Scientist: The target is an SRPBCC domain-containing protein from Halobacteria: MFIRAIHTERVVDAPPEAVWAVLTDLPSYGAWNPQVTAATGALEAGASVDLTLSYRGRERSLTARVTDVVPERRLQWVGTVADGWLFEGWHTFELHPLDDGRTRFVNRERVSGLLAPLVVRGDAAAGYEAMNRALAERVERADG

The starting design is a 63-residue minibinder: QDYYPFRIRLFDENTGKYYYVTLYLPKEDVEDFSDEEFEEIREEYRKVFKENPEKFKKVFGLK

This is the structural model for those sequences.
Amino acid sequence: MFIRAIHTERVVDAPPEAVWAVLTDLPSYGAWNPQVTAATGALEAGASVDLTLSYRGRERSLTARVTDVVPERRLQWVGTVADGWLFEGWHTFELHPLDDGRTRFVNRERVSGLLAPLVVRGDAAAGYEAMNRALAERVERADG
Amino acid sequence: QDYYPFRIRLFDENTGKYYYVTLYLPKEDVEDFSDEEFEEIREEYRKVFKENPEKFKKVFGLK
């Protein structure tokens, strides 16, 4: 079975609590998030989050299960299609406080399944980086 | 939208039947794939099919 990994990082000019507030405000995702246009559910381990993903003008729905929540530090969920046969994505967000009060935001995903080599390719990081930029812009504007 | 029809021929050893799966991939998503990369994907699909043909048929809607 295919496996692919994406790892992106961005320094955000805001403390982890400000980044966390934007990241966990699921109802507002449509206002800033270029790849996840809607998100609903509870951010508690074992709970479900329904995601609407936008890819090249097409929207797709995916139910993810929240696997880890560490306030102001880490959020992880797993999305599956056909019990992981077609797709299983472990998506992890990490917030690392820096000495100067800023946050090193990590956005990473491990994708497995029959669709992995078709949905995760050479420039796959670009979409994650776009989310990181949009998150940073929203957080930094609000932190002013 | 331009699509690349990515076709995979599968052989069911239990019945002697051939099945075909066609994935319509956006051309921009696969324009940098080599023939070897496409064939590696086909071989993995064939391996997964051989290991569990009945589940594969259900997932892909094959009869």

How does it sit on the target?

Colleague: All the structures and binding effects here come from computational prediction, not laboratory measurement. The binder's helices cover a hydrophobic patch that includes target Phe2, Trp85, Leu86 and Leu114. Binder Leu25 and Phe33 meet target Leu118, while binder Asp29 forms salt bridges with target Arg56 and Arg121.

Scientist: The first trial is Y45W. Binder Tyr45, in the first helix, touches target Phe2 and Leu114 and hydrogen-bonds to the Leu114 backbone. True or false: the mutation would cost some binding.

Colleague: False; it gains predicted binding and is carried forward. Trp45 keeps the Leu114 interactions and trades target Phe2 for Leu86. The larger ring probably fills this hydrophobic surface better while still donating a hydrogen bond.

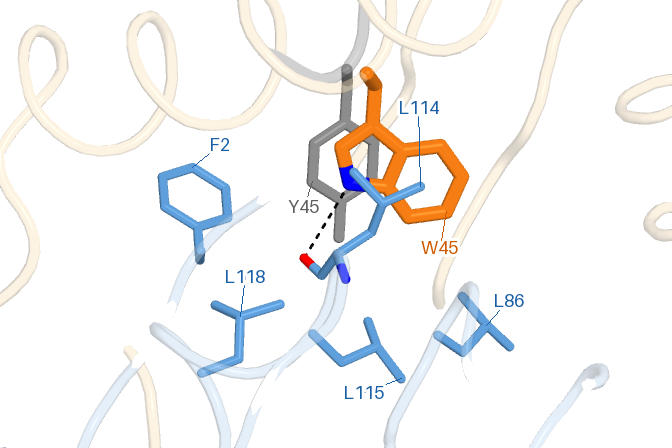
Binder Y45W is shown with the old side chain gray, the new one orange, and target Phe2, Leu86, Leu114, Leu115 and Leu118 blue. Dashes in these pictures mark polar contacts in a single prediction; only those that persist from model to model count as bonds in the text.

Scientist: In the same helix, binder Val48 rests against target Trp85 and Leu114. What's the likely effect of V48G?

Colleague: Likely a large loss in binding, so Val48 stays. The variant cannot be placed reliably on the target. Glycine removes the side chain and may also loosen the helix.

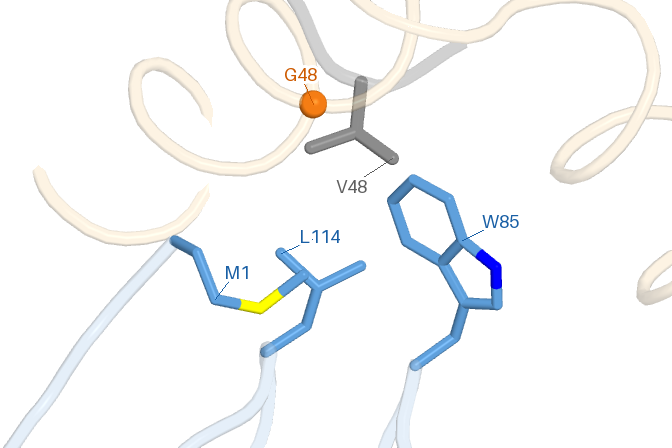
Binder V48G is shown with target Met1, Trp85 and Leu114.

Scientist: Binder loop residue Glu28 has a backbone hydrogen bond with target Arg56 and a salt bridge with Arg58. Tell me what E28Q does to affinity.

Colleague: It leaves predicted affinity about unchanged, and Glu28 is kept. Glutamine loses the salt bridge but adds hydrogen bonding to the backbone of target Arg56, which may compensate.

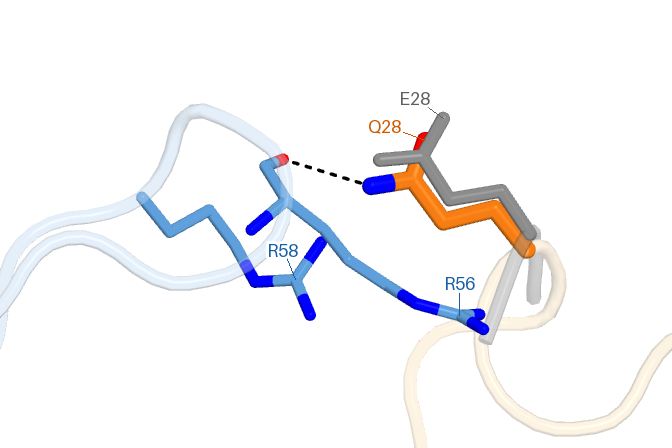
Binder E28Q is shown with target Arg56 and Arg58.

Scientist: Its neighbour Asp29 currently touches target Tyr55, pairs with Arg56 and Arg58, and has a backbone hydrogen bond to Arg121. Is D29E an improvement or a regression over the best design so far?

Colleague: Neither; predicted binding is on par, so Asp29 remains. Glu29 keeps target Tyr55 and Arg58, exchanges the Arg56 salt bridge for packing and a backbone hydrogen bond, and releases Arg121, which pairs with binder Glu37. These flexible arginines seem to accommodate either acid.

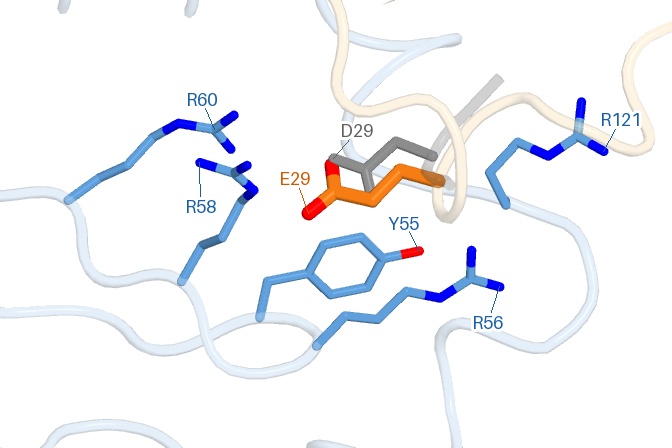
Binder D29E is shown with target Tyr55, Arg56, Arg58, Arg60 and Arg121.

Scientist: The next trial combines F6L and K55A. Binder Phe6, in the first strand, has no lasting target contact; Lys55, in the second helix, lies against target Trp85. True or false: the pair would cost binding.

Colleague: False; predicted binding improves, and both are carried forward. Leu6 still makes no lasting contact, while Ala55 keeps touching target Trp85. Removing a positive charge may suit this arginine-rich site, or Leu6 may help the fold, but neither mutation can be credited alone.

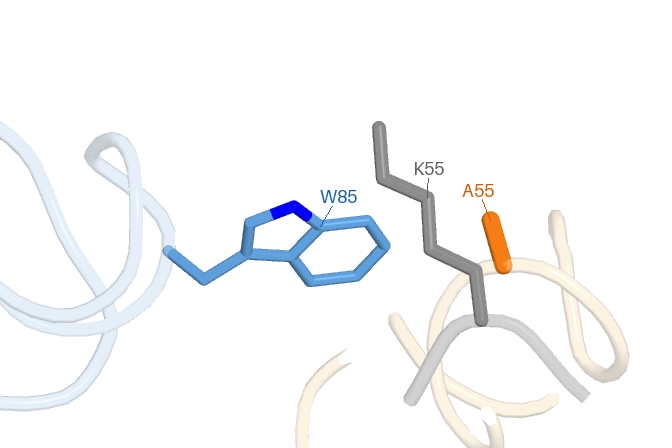
Binder K55A is shown with target Trp85.

Scientist: Binder Val48 now nestles among target Met1, Trp85 and Leu114. What's the likely effect of V48A?

Colleague: Likely a large loss in binding, so valine stays. Ala48 reaches only target Leu114. Since alanine suits helices, missing hydrophobic bulk is the simplest explanation for both this and the glycine result.

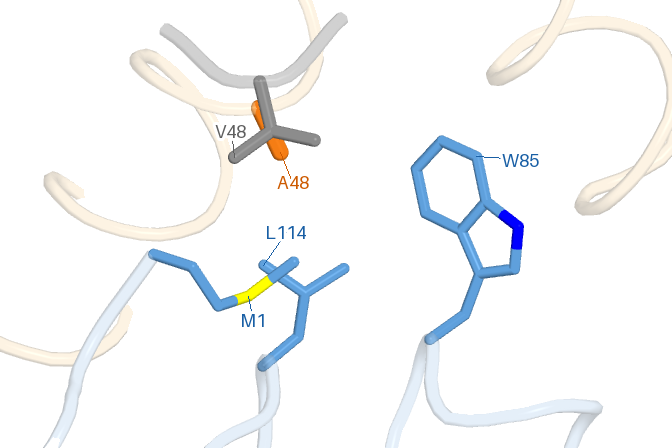
Binder V48A is shown with target Met1, Trp85 and Leu114.

Scientist: Binder Phe33, in a loop, leans on target Leu118 and Arg121. Tell me what F33Y does to affinity.

Colleague: It lowers predicted affinity sharply and is dropped. Tyr33 touches the same residues, so the contacts don't explain the loss. Perhaps the added hydroxyl is hard to accommodate.

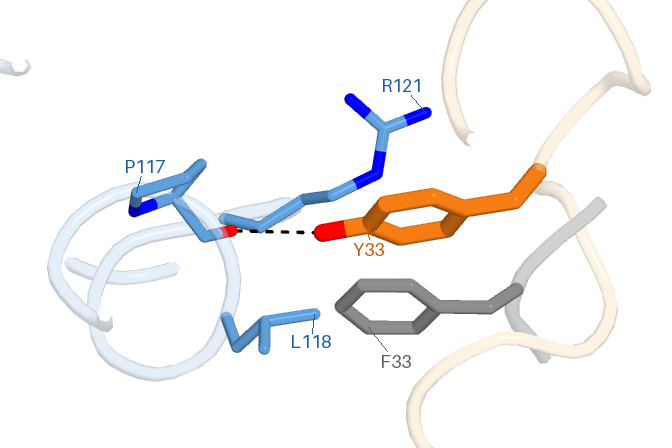
Binder F33Y is shown with target Pro117, Leu118 and Arg121.

Scientist: Binder Phe60, in the second helix, contacts target Trp85, Leu86 and Leu114. Is F60I an improvement or a regression over the best design so far?

Colleague: A regression in predicted binding, so Phe60 stays. Ile60 retains only target Leu86. Although hydrophobic, isoleucine apparently cannot span the patch as the flat ring does.

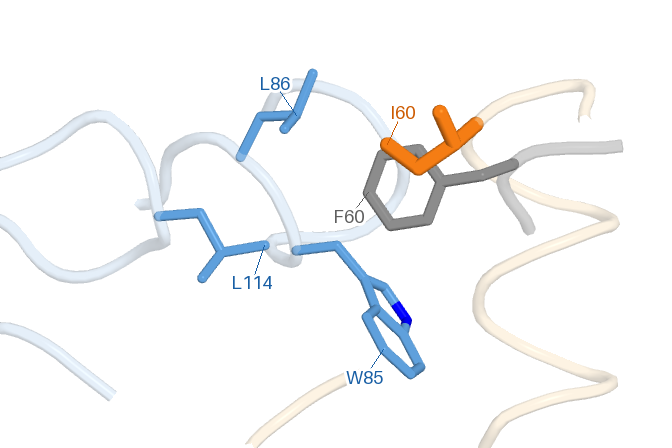
Binder F60I is shown with target Trp85, Leu86 and Leu114.

Scientist: F60K replaces that same ring on the same patch. True or false: it would cost binding.

Colleague: True, much of the predicted binding is lost, and the mutation is discarded. No dependable bound arrangement emerges. Putting a charge against these nonpolar side chains is probably costly.

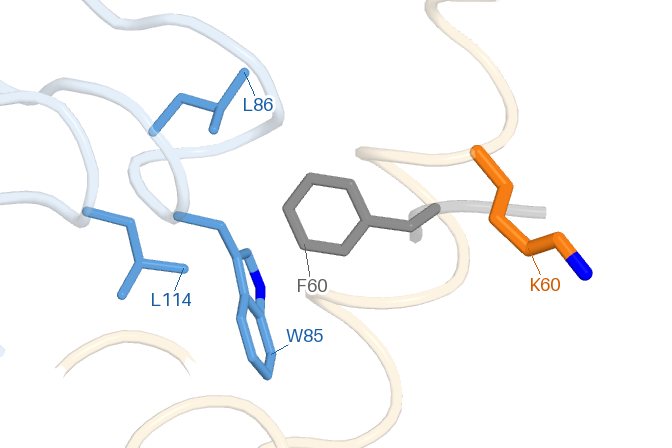
Binder F60K is laid onto the earlier design's pose, with target Trp85, Leu86 and Leu114.

Scientist: Binder Gln1 just grazes target Arg58, while Phe60 still covers its hydrophobic patch. What's the likely effect of Q1T with F60V?

Colleague: Likely a large loss in binding; neither is kept. The binder's placement becomes uncertain. Valine being too small would fit the isoleucine result, although Q1T could contribute.

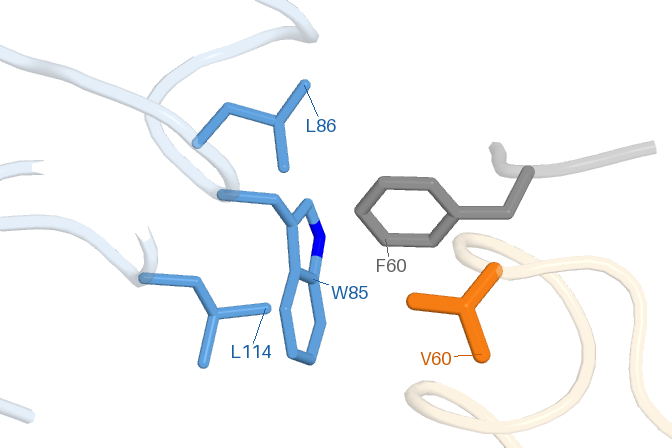
Binder F60V is shown with target Trp85, Leu86 and Leu114.

Scientist: Binder Leu25, in the second strand, meets target Leu118. Binder Glu44, in the first helix, touches target Met1 and Phe2 and hydrogen-bonds to the Met1 backbone. Tell me what L25G with E44M does to affinity.

Colleague: The pair greatly lowers predicted affinity and is dropped. The modelled complex is too uncertain to assign contacts. Glycine removes packing and may weaken the strand, while methionine cannot reproduce glutamate's hydrogen bonding; either could be responsible.

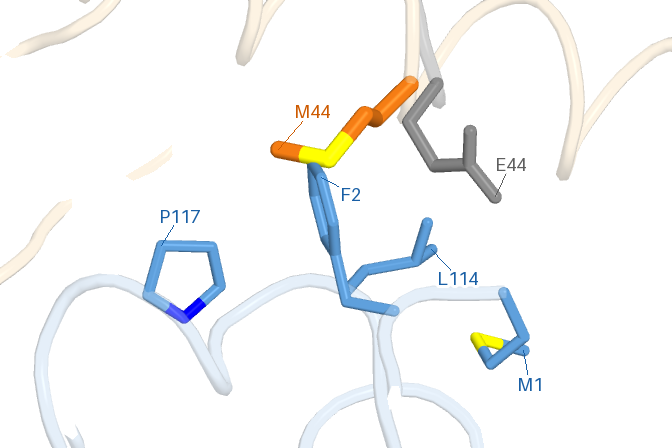
Binder E44M is laid onto the earlier design's pose, with target Met1, Phe2, Leu114 and Pro117.

Scientist: Return to binder Phe33, against target Leu118 and Arg121. Is F33I an improvement or a regression over the best design so far?

Colleague: An improvement in predicted binding, and it is carried forward. Ile33 touches only target Arg121, while binder Ile41 picks up target Leu118, and binder Asp29 switches a salt bridge from target Arg60 to Arg56. A smaller side chain may let its neighbours settle better, which would also fit the loss with bulkier tyrosine.

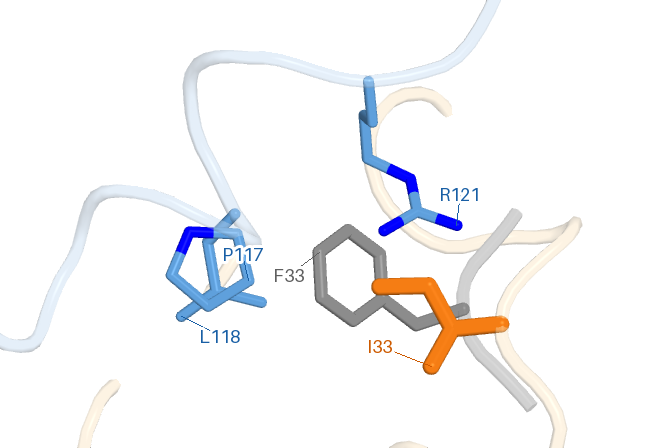
Binder F33I is shown with target Pro117, Leu118 and Arg121.

Scientist: Another trial pairs L23F with V48A. Binder Leu23, in the second strand, brushes target Leu115 and Leu118; binder Val48 contacts target Met1, Trp85 and Leu114. True or false: the pair would cost binding.

Colleague: True, predicted binding falls steeply, and neither is kept. Phe23 has no consistent contact, Ala48 again reaches only target Leu114, and binder Leu25 and Ile41 leave target Leu118. V48A could suffice, given its earlier result, so the effect of L23F is unclear.

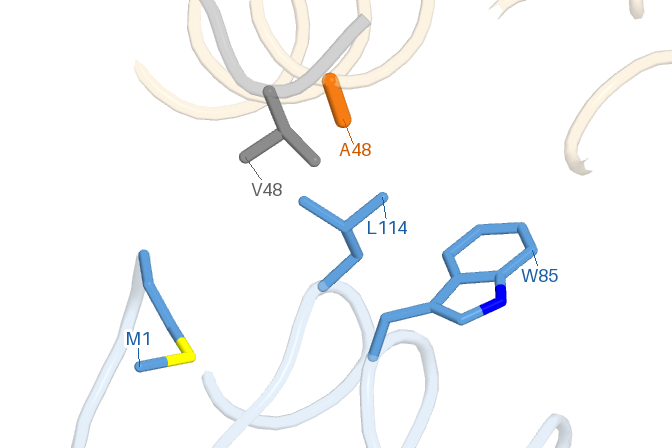
Binder V48A is shown with target Met1, Trp85 and Leu114.

Scientist: In the best design so far, binder Gln1 has no persistent target contact. What's the likely effect of Q1M?

Colleague: Likely a loss in binding, so Gln1 stays. The new methionine only skims target Arg58, and binder Glu28 loses its backbone hydrogen bond to target Arg56. Those small changes offer no clear explanation.

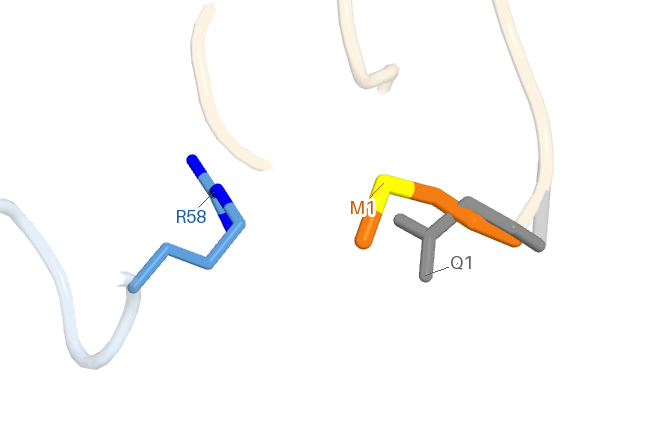
Binder Q1M is shown with target Arg58.

Scientist: In the binder's first helix, Glu37 forms a salt bridge with target Arg121, and Glu44 holds target Met1 and Phe2. Tell me what E37L with E44D does to affinity.

Colleague: It lowers predicted affinity, so both glutamates stay. Leu37 loses the salt bridge and scarcely reaches target Pro117. Asp44 keeps its contacts and adds a hydrogen bond to the backbone of target Phe2. The lost charge pair is a plausible cause, but the trial doesn't separate the mutations.

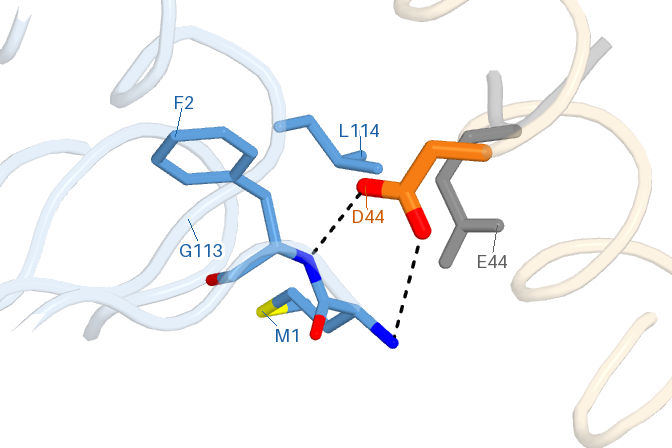
Binder E44D is shown with target Met1, Phe2, Gly113 and Leu114.

Scientist: Binder Leu23 lightly contacts target Leu115 and Leu118, and binder Phe60 now rests on target Trp85 and Leu86. Is L23Q with F60Y an improvement or a regression?

Colleague: A large regression in predicted binding; neither is adopted. Gln23 grazes target Leu86 and Leu115, while Tyr60 keeps target Leu86 but loses Trp85. Both add polarity near a nonpolar surface, so either may be unfavourable.

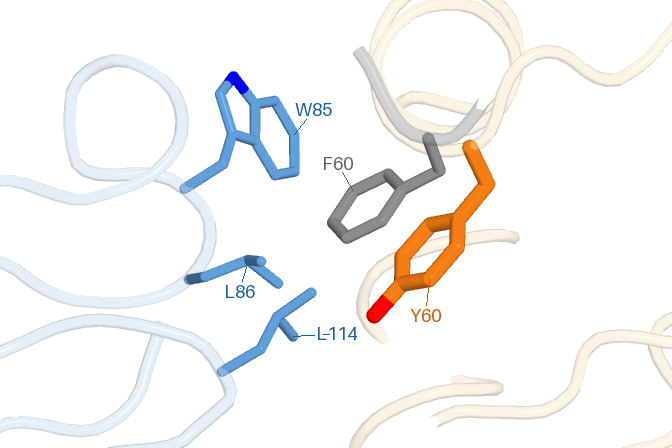
Binder F60Y is shown with target Trp85, Leu86 and Leu114.

Scientist: Binder Leu25 still sits against target Leu118. True or false: L25F would cost binding.

Colleague: True, the predicted loss is large, and Leu25 stays. Phe25 still meets target Leu118, but binder Glu28, Glu37 and Phe56 lose interactions with target Arg56, Arg121 and Trp85, respectively, while other contacts form. The bigger ring may shift how the binder sits.

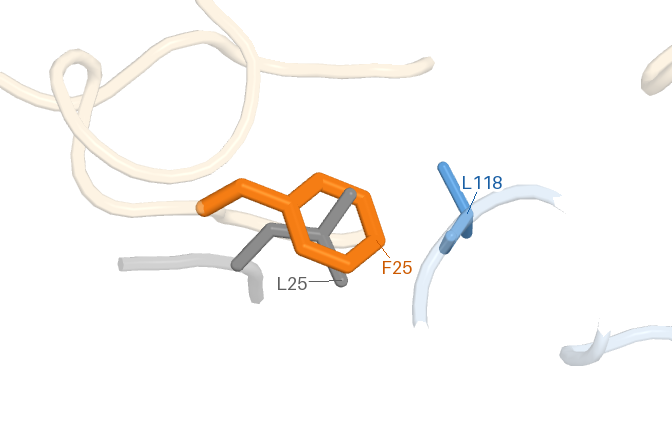
Binder L25F is shown with target Leu118.

Scientist: Which design is best overall?

Colleague: The one carrying F6L, F33I, Y45W and K55A. It is predicted to bind far better than the start, and its interface is modelled with confidence. Its sequence is: QDYYPLRIRLFDENTGKYYYVTLYLPKEDVEDISDEEFEEIREEWRKVFKENPEAFKKVFGLK

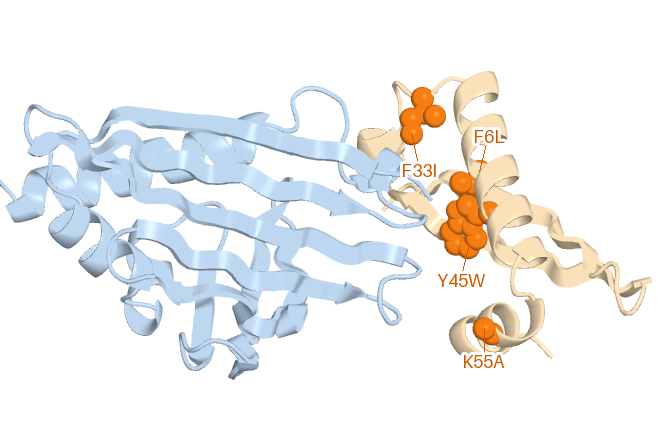
The whole final complex shows the target in pale blue and the binder in pale orange, with side chains that differ from the start as orange spheres.

Scientist: So what does this target want from a binder?

Colleague: The predictions favour closely fitted hydrophobic side chains over target Trp85, Leu86 and Leu114: tryptophan at binder position 45, valine at 48 and phenylalanine at 60. Near target Leu118 and Arg121, they favour medium aliphatic residues, binder Leu25 and Ile33, over aromatic rings. Binder Leu6 and Ala55 are supported only as a pair.

Around that core, the favoured design sets Glu28, Asp29, Asp32 and Glu37 against the target's arginines, and Glu44 against its amino terminus. This edge has some latitude, accepting glutamine at binder position 28 or glutamate at 29. The predictions argue against shrinking binder Val48, enlarging Leu25, putting tyrosine at 33 or methionine at 1, and replacing Phe60 with something smaller or charged.